The binder covers a surface of strands, loops and a little helix on a General secretion pathway GspH domain-containing protein. One loop presents a tryptophan beside a leucine, while the strands carry glycines among charged side chains. The binder is an antibody Fv. All structures and binding changes described here are a computational model's predictions, not observations.

Target: MGGMQLRSSGKEIANQLRMVRAQAIARGEAQRFVIEPQQHRWQGADGKAGDVSARLQLAFEGAAQLATAPGQGVIEFHPDGGSSGGRIRLQQGSAEWRIDVGWLTGEIRSGPWRGEP

Starting binder: VH: EVQLVESGGGLVQPGGSLRLSCVASGLTFGNKVMSWVRQAPGKGLEWVSAIDELTDYTYYSDSVKGRFTISRDSSMNTLYLQMDSLRVEDTAVYFCARGTKYIYPYTGRPALYFEYWGQGTLVTVSS VL: QSVVTQPPSVSAAPGQKVTISCSGGSFNIGRSGVSWYQQLPGTAPKLLIYDDNKRPSGIPDRFSGSKSGTSATLDITGLQTGDEADYYCGTVQNTSNPFVFGGGTKLTVL

Computed backbone of the complex, before any changes:
Amino acid sequence: MGGMQLRSSGKEIANQLRMVRAQAIARGEAQRFVIEPQQHRWQGADGKAGDVSARLQLAFEGAAQLATAPGQGVIEFHPDGGSSGGRIRLQQGSAEWRIDVGWLTGEIRSGPWRGEP
Amino acid sequence: EVQLVESGGGLVQPGGSLRLSCVASGLTFGNKVMSWVRQAPGKGLEWVSAIDELTDYTYYSDSVKGRFTISRDSSMNTLYLQMDSLRVEDTAVYFCARGTKYIYPYTGRPALYFEYWGQGTLVTVSS
Amino acid sequence: QSVVTQPPSVSAAPGQKVTISCSGGSFNIGRSGVSWYQQLPGTAPKLLIYDDNKRPSGIPDRFSGSKSGTSATLDITGLQTGDEADYYCGTVQNTSNPFVFGGGTKLTVL
Repeated sequence: MGGMQLRSSGKEIANQLRMVRAQAIARGEAQRFVIEPQQHRWQGADGKAGDVSARLQLAFEGAAQLATAPGQGVIEFHPDGGSSGGRIRLQQGSAEWRIDVGWLTGEIRSGPWRGEP
Repeated sequence: EVQLVESGGGLVQPGGSLRLSCVASGLTFGNKVMSWVRQAPGKGLEWVSAIDELTDYTYYSDSVKGRFTISRDSSMNTLYLQMDSLRVEDTAVYFCARGTKYIYPYTGRPALYFEYWGQGTLVTVSS
Repeated sequence: QSVVTQPPSVSAAPGQKVTISCSGGSFNIGRSGVSWYQQLPGTAPKLLIYDDNKRPSGIPDRFSGSKSGTSATLDITGLQTGDEADYYCGTVQNTSNPFVFGGGTKLTVL
């Protein structure tokens, strides 16, 4: 049960990051994905917002200079598809899902951490 | 004080493999990358690969893509370069370097510069 | 061959000024921060300048960097015999090669 929420939330956030990146390219201007781990919410493309289950632990690691409030995580994408980069971690118990955005390239990777069989 | 010490260089035949290590100490927190930079005898500097200390996202030059793999120990003290399918033109001194990366907000202008360097380890690819 | 070019050599007498150029394009030097490195014979490179014109702690102000368009410049004034070294510029690219060094410039102090 918990593993389903972890995976579905992780995939949803990764998809929103891909949409924000696509918007930056299409509009020719910087676009931002915002996550607030303590409030279990995010804001993605076109101001769309979403919640993450309070049972999941969220963390963000990335460029602190982009945050406009304490505890806020920001990943910015640019018209060339590049990004400020960062990591979003979703945890429940010993299970973890990671989403990484590459600095400069804007490539988005999403999947379970310690997915050792 | 940040210190970087490379090891694992040596003589290897074309088509062979070699694994370089770089032990780091005195690291400070920040927007940092670990990188390999090489210098062939009598030639200039060539950037080879980098790994983001935060995300473990990896970057490769075209000259090594598909043949070299950068990685680091989860303890964050050791950087590796696995070099496979080695060629004579891979002969070089390989430096470990630590750099600062960022992208300026809104404009997306990138910067990367290498503040700390090891002394290098020699790799010779020859029959 | 590097997409960022430098003159292969420059020379000047002690006490004089030398200028080392670093020429590239709009997608590397023109868009990205430039850094400069000194490599004394038989040693590892050392950062002299970052982000076009900033000096790390411990680098004297007789080393200065600047950029105009797609060309960057390292100026060294008050040349000393100990400045005899190879000098490299470096910058980010927006291609499959994310970082590039210039070809290097050998400085001889006569």

Binder residues carry H: for the heavy chain or L: for the light, and target residues have no prefix. Numbering runs sequentially along each chain.

At the start, CDR-H2 lies along the strands, while CDR-H3 gathers around Trp103 and Leu104 and reaches Arg32, Leu66 and Glu76. L:Val92 also touches Leu104. Each variant is made from the running best, initially this design.

In the H:Y57K/H:Y104F variant, the bond with the target is predicted to be much weaker than in the running best. H:Tyr57 rests against Gly102, Glu107 and Arg109 and hydrogen-bonds to Glu107. Lysine forms a salt bridge with Glu107 but gives up that packing. H:104 only grazes the target with either side chain, so the missing ring at H:57 is the likelier cause.

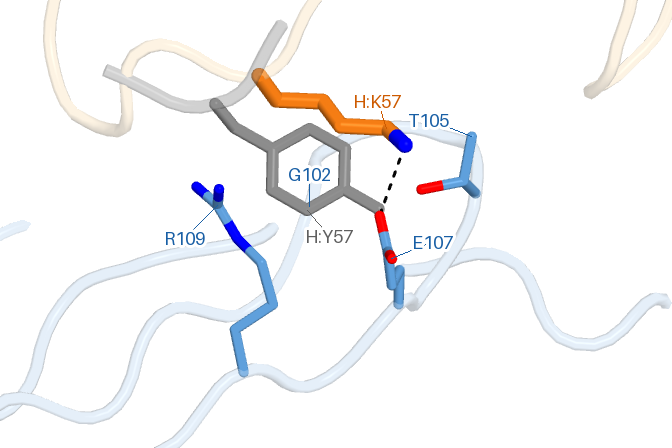
H:Y57K is shown near Gly102, Glu107 and Arg109, with the old side chain gray, the new one orange and target residues blue. These views use one predicted model apiece and draw its polar contacts as dashes; only those that persist from model to model count as bonds in the text.

The computed outcome of H:D52S/H:Y57W is a large loss of binding. Tryptophan keeps the tyrosine's packing partners and adds Val101, but lacks the hydrogen bond to Glu107. H:Ser52 loses the aspartate's faint contact with Trp103. The larger ring may fit poorly, or the aspartate may support its own loop; the contacts alone do not explain so large a loss.

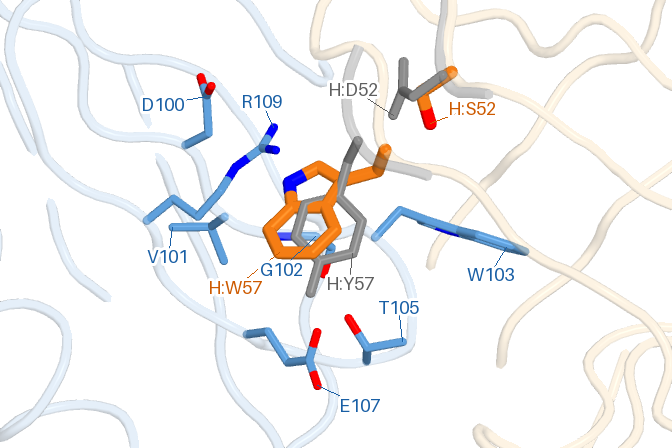
H:D52S/H:Y57W is shown with Val101, Gly102, Trp103, Glu107 and Arg109.

If the binder takes on H:L54R/L:V92F, its engagement with the target is expected to be severely impaired. Arginine trades the leucine's packing against Glu61 and Gly62 for a salt bridge with Glu61, while L:Phe92 meets Leu104 as valine does. The binder shifts, and H:Thr55 loses its backbone hydrogen bond to Arg87. Either bulkier side chain could be displacing it.

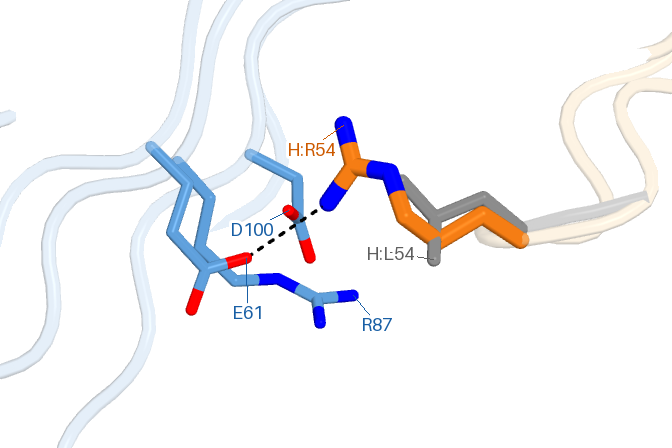
H:L54R is shown with Glu61, Arg87 and Asp100, the old binder laid onto the new pose.

Following H:Y59P/H:Y106F, the modelled complex shows greatly impaired binding. H:Tyr59 hydrogen-bonds to the Trp103 backbone and lies against Trp103 and Thr105, whereas proline touches only Leu104. H:Tyr106 hydrogen-bonds to Arg32 and, through its backbone, to Glu76, whereas phenylalanine merely brushes Arg32. The binder moves, plausibly because it has lost polar links that fix its orientation.

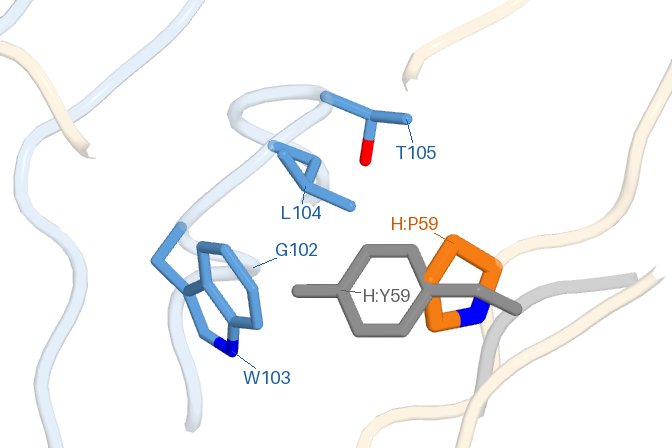
H:Y59P is shown beside Gly102, Trp103, Leu104 and Thr105.

In the H:T55S/H:Y57R variant, the predicted bond is far weaker than in the running best. Serine loses the threonine's packing against Gly86 and Arg87 and its backbone hydrogen bond to Arg87. H:Arg57 pairs with Glu107 but sits close to the like charge of Arg109. On this mixed-charge patch, repulsion and lost ring packing probably outweigh the salt bridge.

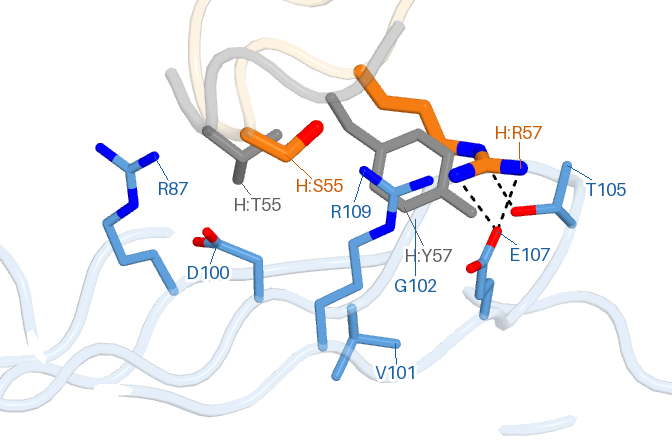
H:T55S/H:Y57R is shown with Arg87, Asp100, Glu107 and Arg109.

The predicted outcome of H:L54Y/H:I103T is a gain in binding, and this variant becomes the running best. Where H:Ile103 simply leans on Trp103, threonine hydrogen-bonds to it, touches Ser84 and makes a backbone hydrogen bond to Gln65. A small, branched side chain with a hydroxyl seems to suit this partly polar site. H:Tyr54 keeps the contacts with Glu61 and Gly62 and adds a backbone hydrogen bond to Arg87, so either swap may contribute.

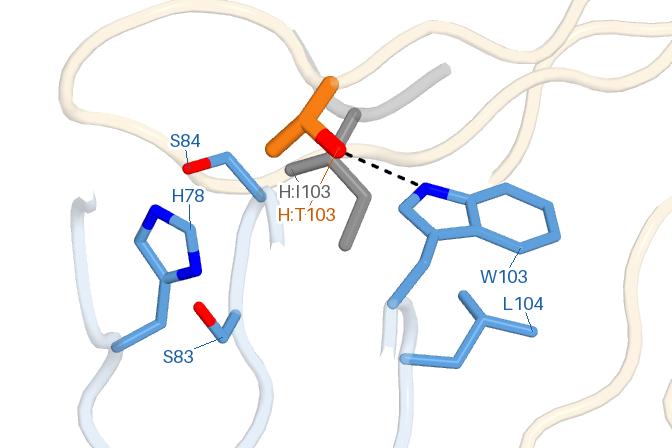
H:I103T is shown among His78, Ser83, Ser84, Trp103 and Leu104.

If the binder takes on H:Y57R/H:T103S, its engagement is predicted to be badly impaired. The variant cannot be placed reliably on the target, so its contacts are unknown. Arginine removes the ring lying over Gly102, and serine keeps a hydroxyl but lacks the methyl group that may help seat H:Thr103.

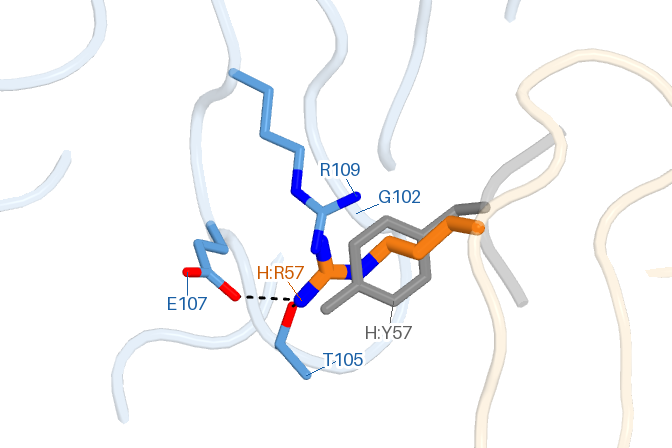
H:Y57R is shown with Gly102, Thr105, Glu107 and Arg109.

Following H:T55I/H:Y59F, the complex shows much poorer computed binding. Isoleucine still touches Arg87 and Asp100 but loses Gly86 and the backbone hydrogen bond to Arg87. H:Phe59 stays against Trp103 but has no hydroxyl to bond with its backbone. Each swap preserves packing at the cost of a polar link, which suggests that nonpolar contact is insufficient at one or both sites.

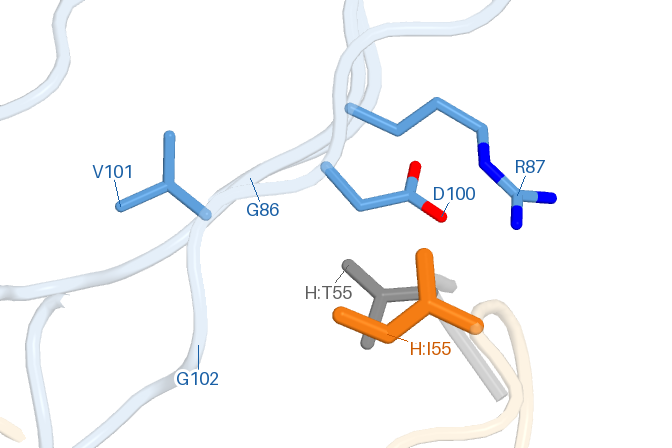
H:T55I is shown next to Gly86, Arg87 and Asp100.

In the H:T55Y/H:K101Y variant, the bond is expected to be much weaker than in the running best. No trustworthy arrangement of the complex emerges. H:Thr55 sits against Gly86, Arg87 and Asp100, where a ring may not fit, and replacing H:Lys101 may disturb its packing against Trp103.

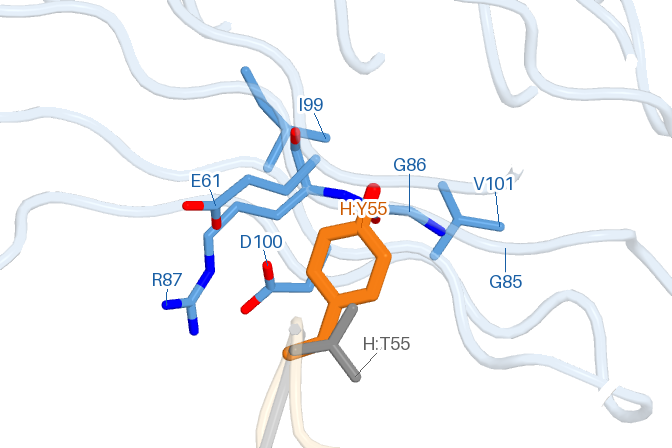
H:T55Y is shown with Gly86, Arg87 and Asp100, the variant laid onto the earlier design's pose.

The modelled outcome of H:Y57S/H:Y106Q is a steep loss of binding. The swaps remove the ring that covers Gly102 and the ring that lies against Arg32. Serine and glutamine probably cannot replace those flat surfaces, though the variant's position is too uncertain to reveal new contacts.

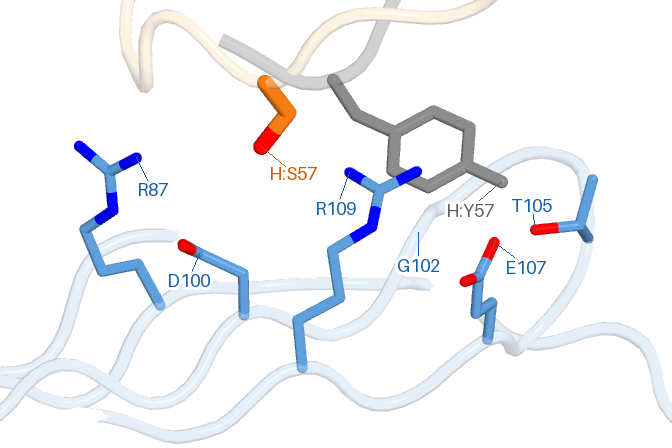
H:Y57S is shown with Asp100, Gly102, Glu107 and Arg109.

If the binder takes on H:Y54L/H:Y57F, its engagement is predicted to be enhanced, and both swaps pass into the running best. Phenylalanine gives up the hydrogen bond to Glu107 but extends the ring's packing to Asp100 and Val101, so the hydroxyl appears dispensable here. The restored H:Leu54 touches Glu61, Gly86 and Arg87 and retains the backbone hydrogen bond to Arg87, which evidently needs no tyrosine. The share of each swap in the gain is unresolved.

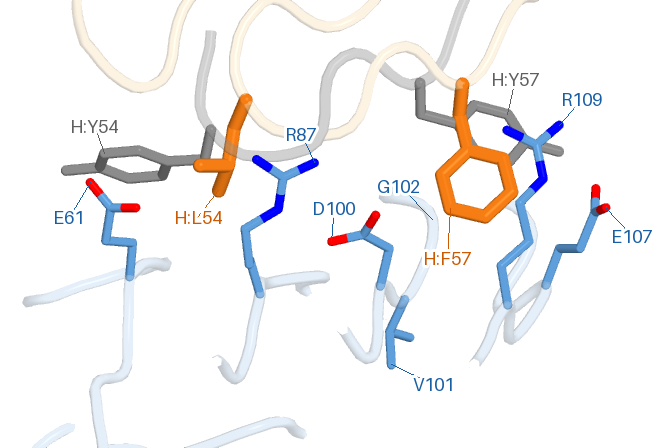
H:Y54L/H:Y57F is shown with Glu61, Arg87, Asp100, Val101, Gly102, Glu107 and Arg109.

Following H:Y104N/H:A111M, the complex shows sharply impaired predicted binding. Both positions only skim the target, before and after. Nearby, however, H:Thr103 loses its hydrogen bond to Trp103 and H:Tyr106 its backbone bond to Glu76, while H:Gly108 gains one to His78. The swaps may act indirectly, by altering the shape of CDR-H3.

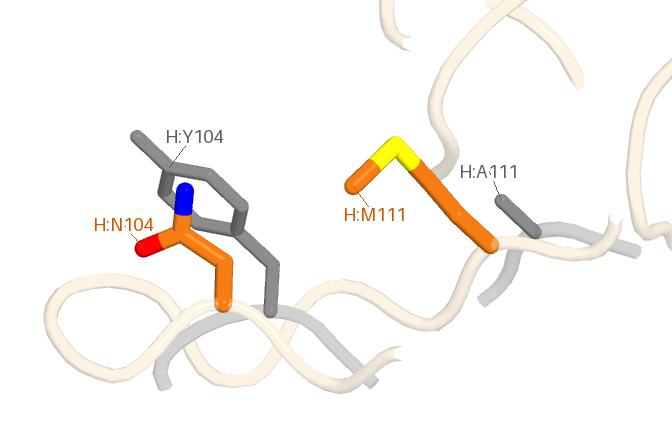
H:Y104N/H:A111M is shown, with no target residue close enough to be drawn.

In the H:F57S/H:P105L variant, the computed bond is far weaker than in the running best, and the binder's placement is unreliable. Serine is probably too small to cover the phenylalanine's patch. H:Pro105 rests on Gln65 and Leu66, and exchanging it for leucine may also loosen the loop's backbone.

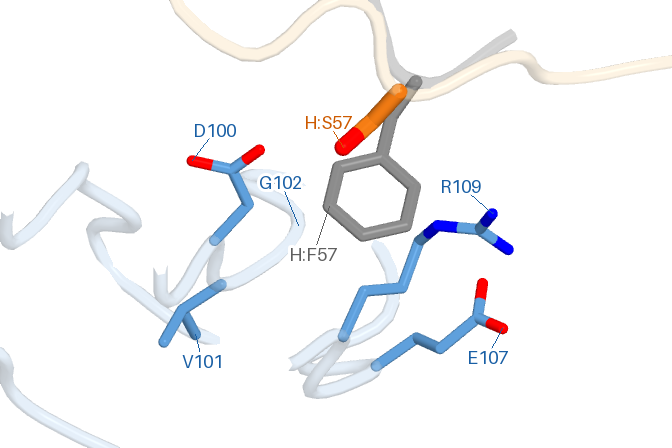
H:F57S is shown with Asp100, Val101, Gly102, Glu107 and Arg109.

The expected outcome of H:G30S/L:P98M is a gain in binding, and both swaps are kept. L:Pro98 hardly reaches Leu104, whereas the long, flexible methionine settles against both Trp103 and Leu104. H:Ser30 brushes Glu61 and Gly62, where glycine makes no lasting contact. Fuller cover of the hydrophobic loop is the likelier explanation, although neither swap is tested alone.

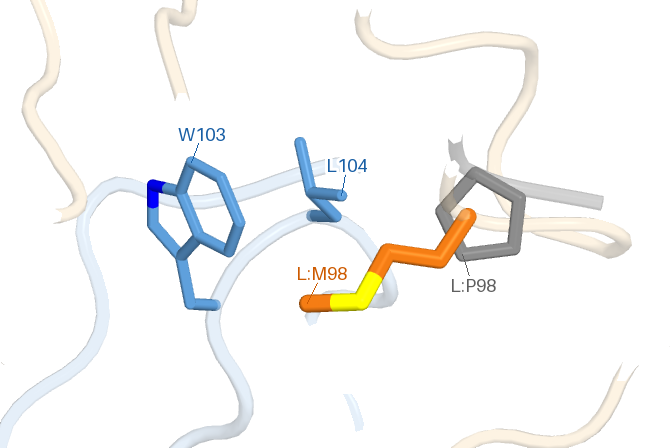
L:P98M is shown beside Trp103 and Leu104.

The best design overall carries H:G30S/H:Y57F/H:I103T/L:P98M and is predicted to bind far better than the starting binder.

Final binder: VH: EVQLVESGGGLVQPGGSLRLSCVASGLTFSNKVMSWVRQAPGKGLEWVSAIDELTDFTYYSDSVKGRFTISRDSSMNTLYLQMDSLRVEDTAVYFCARGTKYTYPYTGRPALYFEYWGQGTLVTVSS VL: QSVVTQPPSVSAAPGQKVTISCSGGSFNIGRSGVSWYQQLPGTAPKLLIYDDNKRPSGIPDRFSGSKSGTSATLDITGLQTGDEADYYCGTVQNTSNMFVFGGGTKLTVL

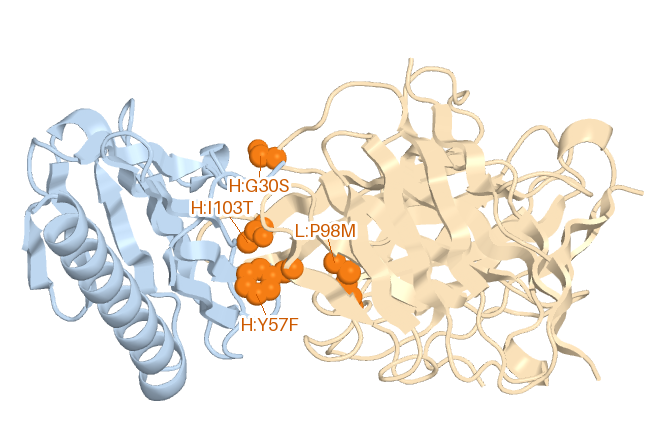
The whole final complex is shown with the target pale blue, the binder pale orange and the side chains that differ from the start as orange spheres.

Because the swaps come in pairs, the preferences of single positions remain inferences. The predictions favor enclosing Trp103 and Leu104 with the nonpolar surfaces of H:Lys101, H:Pro110, H:Leu112, L:Val92 and L:Met98, while H:Tyr59 and H:Thr103 hydrogen-bond to Trp103. Along the strands, they favor a six-membered aromatic ring at H:57, phenylalanine in the best design, together with a compact threonine at H:55 and an uncharged packing residue such as leucine at H:54. H:Pro105 against Gln65 and Leu66, and H:Tyr106 against Arg32, complete the interface.

The predictions disfavor trading packing for salt bridges at H:54 or H:57, shrinking H:57 to serine or enlarging it to tryptophan, and giving up the polar links of H:55, H:59 and H:106. They also favor leaving H:Tyr104 and H:Ala111 in place, since residues that scarcely meet the target may still position those that do.